Student: What surface does this nanobody cover on its target, 6,7-dimethyl-8-ribityllumazine synthase?

Tutor: Mostly helices, along with the neighboring strand and loop residues. All the structures and binding effects we discuss are computed, and none is measured.

Student: Here are the sequences, each numbered straight along its chain, without an antibody numbering scheme.

Target: MVALGLVVAQFNKERPVTHEMESRARDAADEAGAEILETIEVPGSYDTPLAADRLARRPEIDAVAVLGAIVTGDTDHDRVIADSAAGRLTDVSLDRDTPVTLGITGPGMSQAEAEERTHHGASAVRSAISLAEELDTL

Starting nanobody: QVKLEESGGGLVQAGGSLRLSCAASGSTSGLNLMGWFRQAPGKEREFVADIELRDDYAYYADSVKGRFTIYRDNYKNTVYLQMNSLKPEDTAVYYCNAIDFTLIYEYWGQGTQVTVSS

In silico complex, binder last:
């Protein structure tokens, strides 16, 4: 059984798209027979690498899925920032020898567009479980 | 860069079928998801379906579930949307979409028109 850590970043506190992404992620974990041991909510994309690192340090957590945090505005600066956060999450994964996957809504999205992509939360969890199982056989 | 080219749109009567194709070219080895969105005049673009390129797991909007099927060919650079039991409400420009492995960068096609007459 794969044990997961979950990081949830808020996109919009009044209409939290990442809450629905989280719901879809939890459904996917249940369907796969995986357990979500701990969930950390963070304000935004810059906060996700620290939260993921804290979860990945725990020996009982086999993988971490990160939801919602990397979405930025349309500027080149915002895209560089998002790319940097993704790079930091990859560093966490390598440093902790623990899968870290992302389930985000795409960059520059409207609120309505974000609401239509909540299934990316399920995709992140499915990927985390699959990778943890693959690596366990090495 | 990734370039996406859609084809297969057209005019069809209600209850009919169409198959859309999206061919990806360029730096495609970094793609994670490919799929379809649609936009009717005066409406926001909405999700239709996408497929995980790792294992072909598919997701569908509730409005098309059971009628539309997304799949890939053997070469894995072309994604298809089989649209059955078409309704006038399915009339829209259909856009192919791809998202890279980091899930940050998106690519869009030019769109192909689907018109369903009653």
């Amino acid at each position: 059984m794969v044990a997961l850590g979950l990081v949830v970043a808020q996109f919009n506190k009044e209409r939290p798209v990442t809450h629905e992404m989280e719901s879809r992620a939890r459904d996917a974990a249940d369907e796969a027979g995986a357990e979500i041991l701990e969930t950390i909510e963070v304000p935004g994309s810059y906060d996700t690498p620290l939260a993921a690192d804290r979860l990945a340090r725990r020996p009982e957590i086999d993988a971490v899925a990160v939801l919602g945090a990397i979405v930025t505005g349309d500027t080149d600066h915002d895209r560089v920032i998002a790319d940097s956060a993704a790079g930091r999450l990859t560093d966490v994964s390598l440093d902790r020898d623990t899968p870290v996957t992302l389930g985000i809504t795409g960059p520059g999205m409207s609120q309505a567009e974000a609401e239509e992509r909540t299934h990316h939360g399920a995709s992140a969890v499915r990927s985390a479980i699959s990778l943890a199982e693959e690596l366990d056989t090495l | 860069q990734v370039k996406l080219e859609e084809s297969g749109g057209g005019l069809v009567q209600a209850g009919g079928s169409l198959r859309l194709s999206c061919a990806a070219s360029g730096s495609t080895s970094g793609l994670n998801l490919m799929g379809w969105f649609r936009q009717a005049p005066g409406k926001e673009r909405e999700f239709v379906a996408d497929i995980e390129l790792r294992d072909d797991y598919a997701y569908y909007a509730d409005s098309v579930k059971g009628r539309f099927t997304i799949y890939r060919d053997n070469y894995k650079n072309t994604v298809y949307l089989q649209m059955n039991s078409l309704k006038p409400e399915d009339t829209a420009v259909y856009y192919c979409n791809a998202i890279d492995f980091t899930l940050i960068y998106e690519y869009w096609g030019q769109g192909t028109q689907v018109t369903v007459s009653s």

Each trial is compared with the best design so far, the parent sequence. The first pairs Y59→L in CDR2 with I104→F in CDR3. What happens?

Tutor: Y59 rests on target H119 and hydrogen-bonds to the backbone of S123, while binder I104 packs against the target's A82 and I104. The pair ranks lower and is dropped. The model cannot place it reliably, and neither swap can be blamed alone.

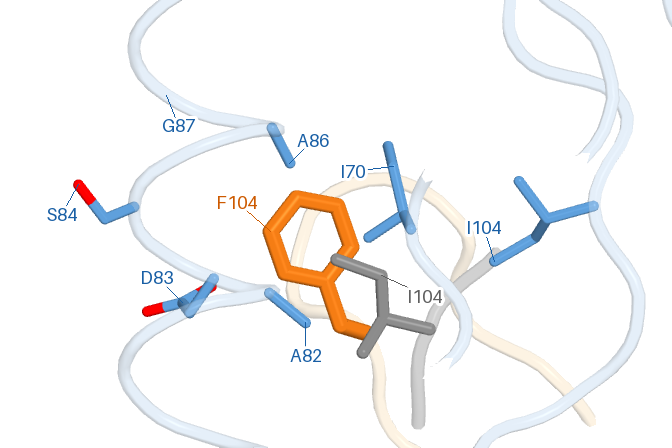
I104→F, overlaid on the parent's pose near target A82, A86 and I104, with the old side chain gray, the new one orange and target residues blue. Here and below, any dashes link polar atoms that lie close in one sampled model; the description keeps to bonds found in a majority of the models.

Student: What about F101→P in CDR3?

Tutor: F101 has no consistent partner, and the swap is predicted to be neutral. Proline's backbone hydrogen-bonds to that of target L102, but binder D55 loses its salt bridge to target R126. The changes may cancel, and the parent sequence stays.

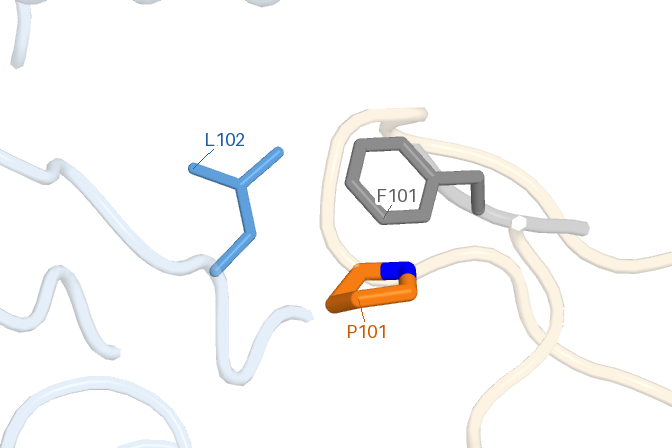
F101→P beside target L102.

Student: And its neighbor, T102→Y?

Tutor: T102 only grazes target L102. The variant ranks about level and is not kept. Tyrosine merely brushes target T90, V100 and L102, so the larger ring seems to add little.

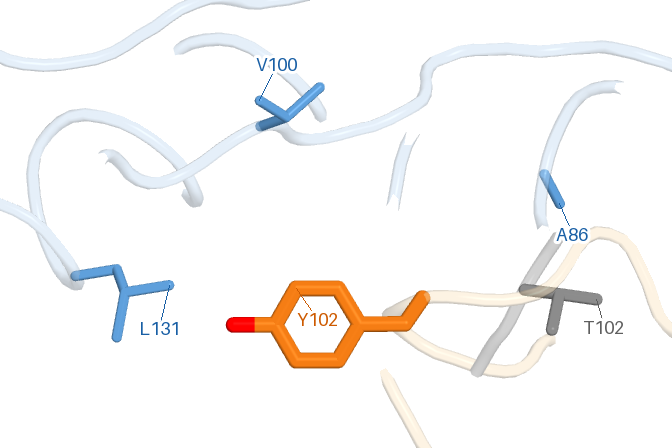
T102→Y with target A86, V100 and L131.

Student: How does Y59→D fare?

Tutor: This replaces the tyrosine that meets target H119 and S123. It is less likely to bind, by the model, and yields no dependable pose. A short, charged aspartate probably cannot stand in for a ring lying against histidine.

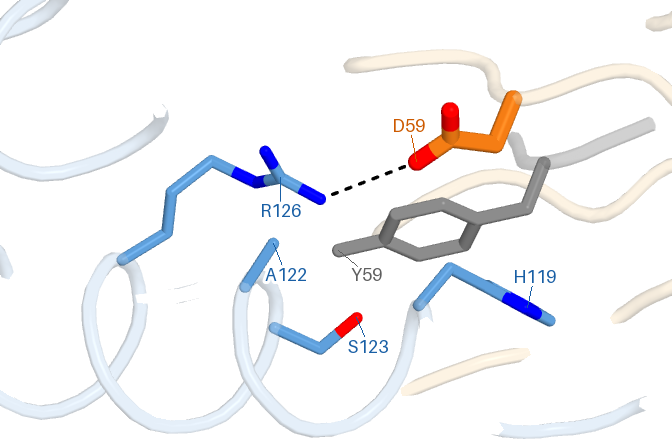
Y59→D with target H119, S123 and R126.

Student: Next come D55→H in CDR2 and Y105→R in CDR3.

Tutor: D55 forms a salt bridge with target R126, and Y105 leans on target D83. Together the swaps are expected to enhance affinity, so both enter the parent sequence. The pose shifts, and H55 packs against target R126 and hydrogen-bonds to S130, while R105 has no stable contact in this structure. Histidine's combination of packing and bonding may help, but the credit cannot be divided.

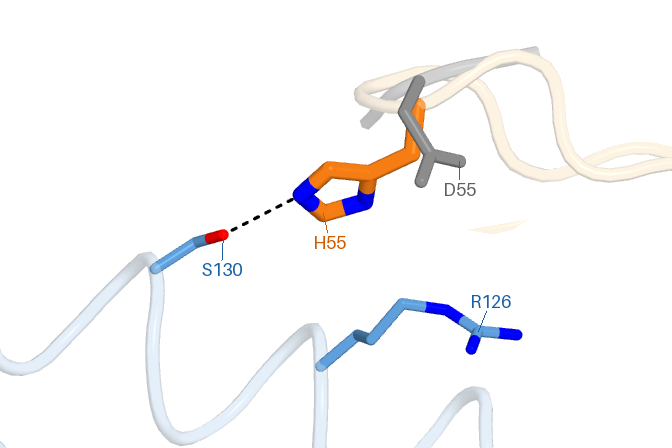
D55→H with target R126 and S130, the old binder overlaid on the new pose.

Student: What does I99→T do in CDR3?

Tutor: I99 makes only glancing contact with target R117 and H120. The variant ranks far higher and becomes the parent sequence. Threonine hydrogen-bonds to R117 and packs on H120, and binder I104 gains packing on the target's A82 and I104. A smaller side chain with a hydroxyl plausibly suits this polar spot and lets the loop settle.

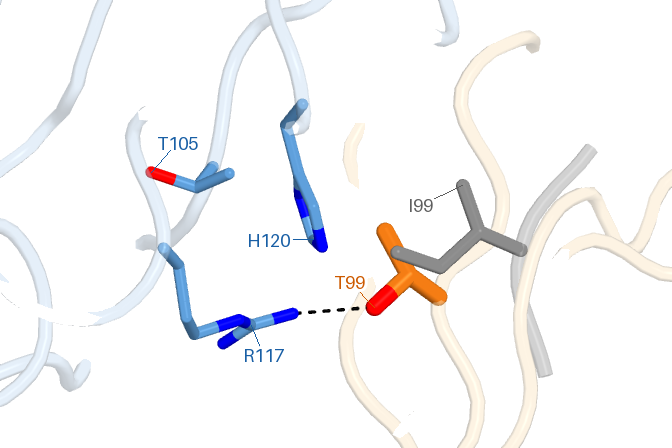
I99→T with target T105, R117 and H120.

Student: And I104→M?

Tutor: Binder I104 now sits against the target's A82, A86, L102 and I104. Methionine is predicted to be deleterious. It keeps A86 and L102 but trades the other two for L89 and V100, and binder T99 and R105 lose their contacts. The patch seems to prefer a compact, branched shape to a long, flexible one.

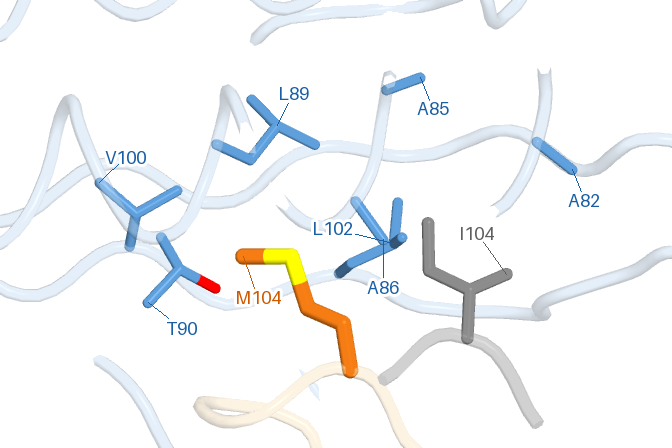
I104→M with target A82, A86, L89, V100 and L102.

Student: Then N97→P together with R105→K, both in CDR3?

Tutor: N97 lightly touches target R117, and R105 by now has a salt bridge to target D83. This design is much less likely to bind, by the model. Neither new residue holds a steady contact. Proline may distort the base of the loop, or lysine may pair less well with D83, and this trial cannot separate the two.

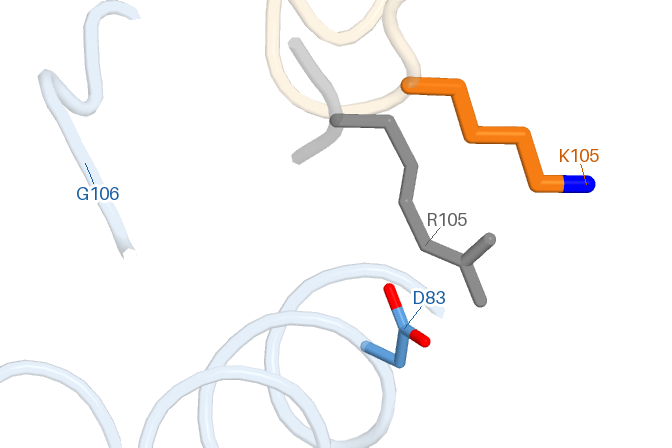
R105→K with target D83 and G106.

Student: What about Y59→Q with T102→F?

Tutor: Y59 lies on target H119 and now hydrogen-bonds to R126, while T102 skims target A86 and L102. The combination ranks far lower. The pose moves, glutamine keeps only the H119 contact, and phenylalanine makes little contact. Since a ring at 102 is neutral in an earlier parent and Y59→D is deleterious alone, losing tyrosine is the likelier cause.

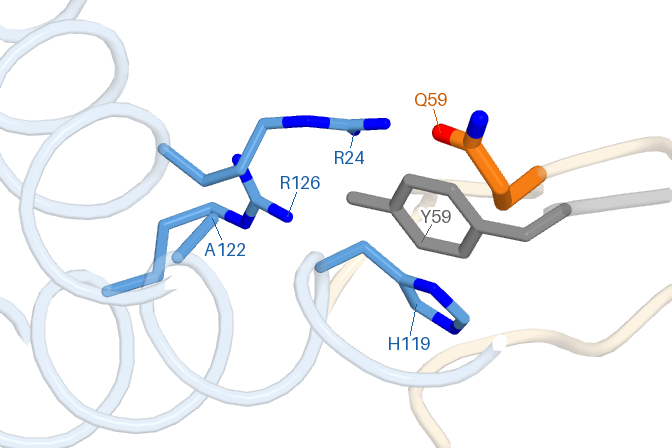
Y59→Q with target R24, H119, A122 and R126.

Student: How about E106→Q in CDR3?

Tutor: E106 forms a salt bridge with target R117, hydrogen-bonds to the backbone of G106, and packs on G106 and M109. The swap is expected to reduce affinity sharply. Glutamine only brushes the target's G106, P107 and M109. It is nearly the same size as glutamate, so the negative charge probably anchors this position.

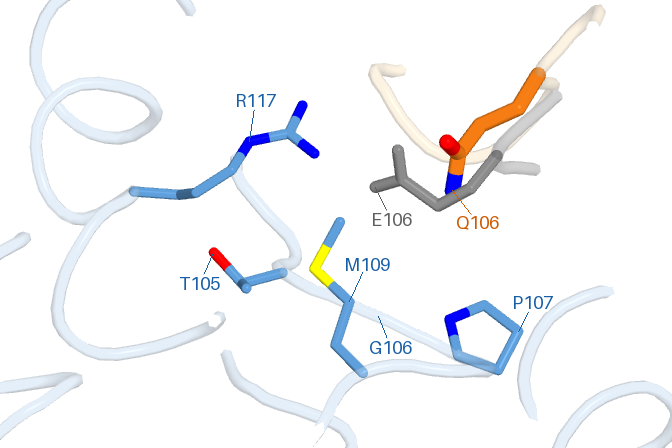
E106→Q with target G106, P107, M109 and R117.

Student: In CDR1, what does L33→N do?

Tutor: L33 packs against target H120. Asparagine is predicted to be strongly deleterious. It hardly reaches H120 or S123, and binder F47 and T99 lose their contacts with target R117. Leucine's nonpolar surface against the histidine ring likely steadies the surrounding interface.

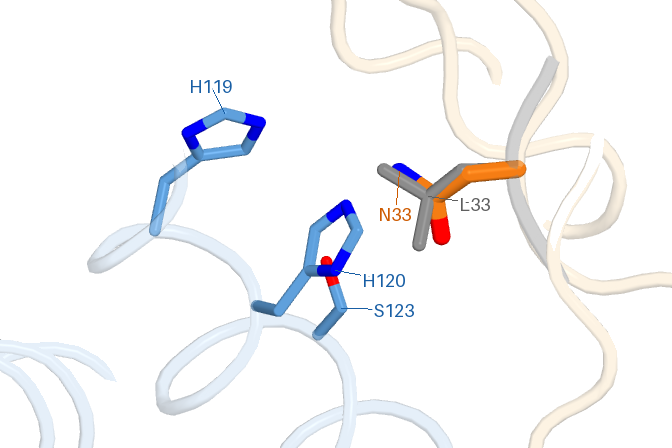
L33→N with target H119, H120 and S123.

Student: And E52→Q in CDR2?

Tutor: E52 packs on and hydrogen-bonds to target S123, and forms a salt bridge with R126. The variant ranks far lower. Glutamine hydrogen-bonds to target S127 and the S123 backbone, but the salt bridge is gone and the pose shifts. Neutral bonds apparently cannot replace the charge pair.

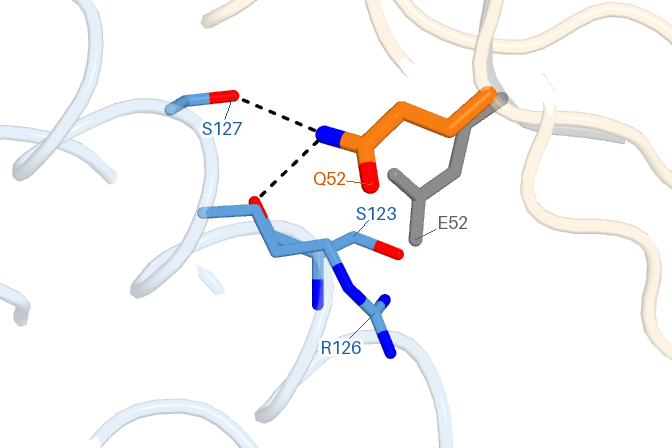
E52→Q with target S123, R126 and S127.

Student: What follows from N32→D in CDR1?

Tutor: N32 is only just in touch with target S127. With aspartate the nanobody is less likely to bind, by the model. D32 gains a hydrogen bond to S127, yet binder T99 loses target R117 and H120. Those losses may outweigh the new bond, though the contacts do not show why they occur.

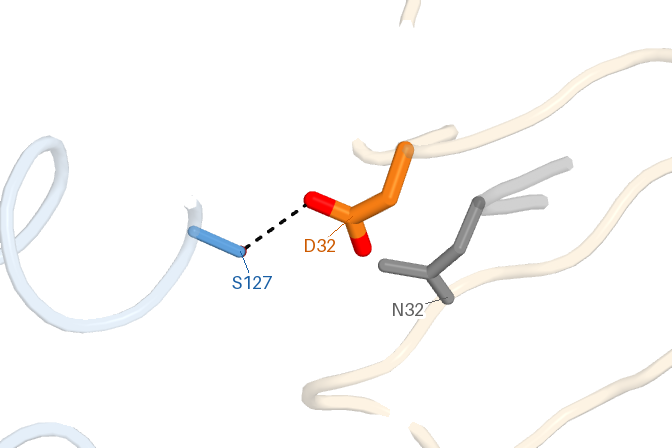
N32→D beside target S127.

Student: What about R105→Y, restoring the starting residue?

Tutor: R105 pairs with target D83. Reverting it is expected to reduce affinity greatly. Tyrosine finds no lasting contact, and T99 again loses its partners. This isolates arginine's value in this parent sequence, probably as a charge complement to D83.

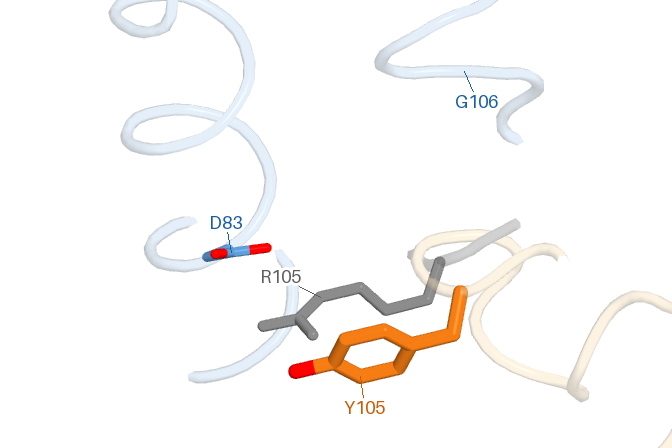
R105→Y with target D83 and G106.

Student: And L103→F in CDR3?

Tutor: L103 barely reaches target D83 and A86. Phenylalanine ranks far lower. It packs on target L102, G103, H120 and S123, while binder T99 loses H120 and R117. The ring may compete with T99 for the histidine, so more packing at one position can cost the design overall.

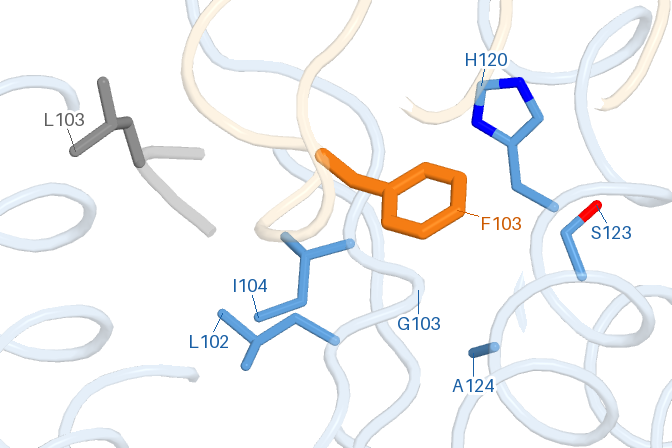
L103→F with target L102, G103, H120 and S123, the old binder overlaid on the new pose.

Student: What about L103→R?

Tutor: It replaces the same loosely held leucine near target D83 and A86. Arginine is predicted to be beneficial and joins the parent sequence. It only grazes target A86 and L102, so its own contacts do not explain the gain. Elsewhere, binder N32 hydrogen-bonds to target S127, and binder N97 takes over from T99 in bonding to target R117.

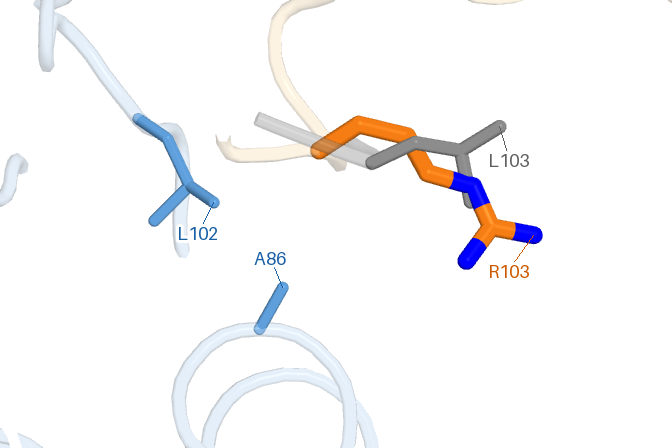
L103→R with target A86 and L102.

Student: How do Y57→D in CDR2 and I104→F fare together?

Tutor: Y57 packs on target R126, and binder I104 covers the target's A82, A86, L102 and I104. The pair is predicted to be strongly deleterious. Aspartate scarcely touches R126 despite the opposite charge, and binder H55 loses target R126 and S130. Phenylalanine leaves the target's A82 and I104 for the area around L89 and V100, much as methionine does. Either swap could be responsible.

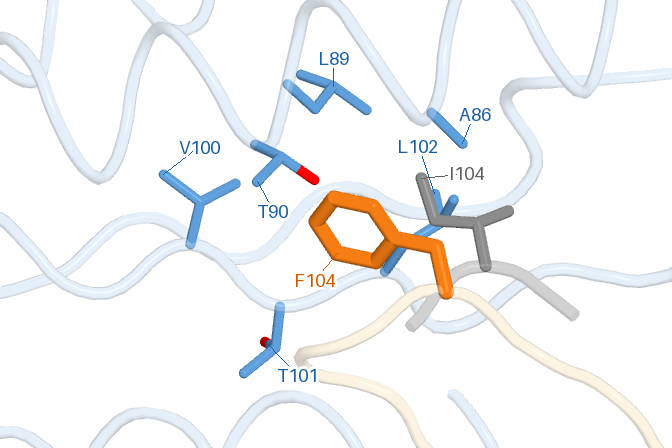
I104→F with target A86, L89, V100 and L102, the old binder overlaid on the new pose.

Student: Which design is best overall?

Tutor: The one carrying D55→H, I99→T, L103→R and Y105→R. It ranks far higher than the start, and its interface is predicted with confidence.

Final nanobody: QVKLEESGGGLVQAGGSLRLSCAASGSTSGLNLMGWFRQAPGKEREFVADIELRHDYAYYADSVKGRFTIYRDNYKNTVYLQMNSLKPEDTAVYYCNATDFTRIREYWGQGTQVTVSS

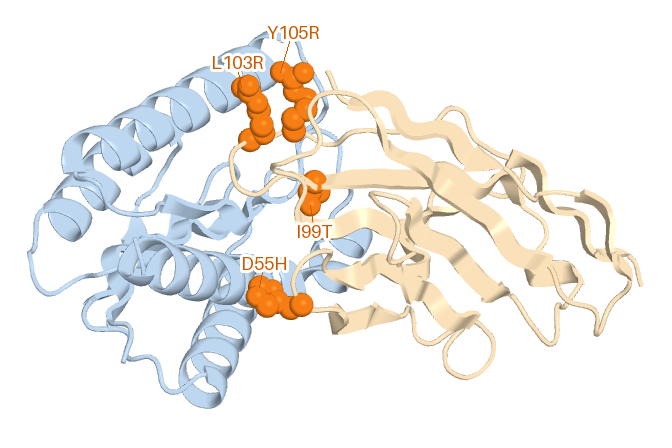
The final complex, with the target pale blue, the binder pale orange and side chains that differ from the start as orange spheres.

Student: So what does this target want from a binder?

Tutor: The predictions favor matched charges: binder E106 for target R117, E52 for target R126, and R105 for target D83. Around the target's H119 and H120, they favor a tyrosine ring at binder position 59, nonpolar leucine at 33 and small, polar threonine at 99. The target's hydrophobic patch of A82, A86, L102 and I104 appears best served by a branched isoleucine at binder 104. Arginine is favored at 103 for unclear reasons, while H55 and Y57 line target R126 without having been tested singly.

Binder positions 101 and 102 tolerate the single swaps tried. The predictions argue against neutralizing either glutamate, replacing Y59, putting asparagine at 33 or aspartate at 32, or placing phenylalanine at 103 or a longer side chain at 104. Above all, they disfavor gaining a local contact at the expense of the network around target R117 and H120.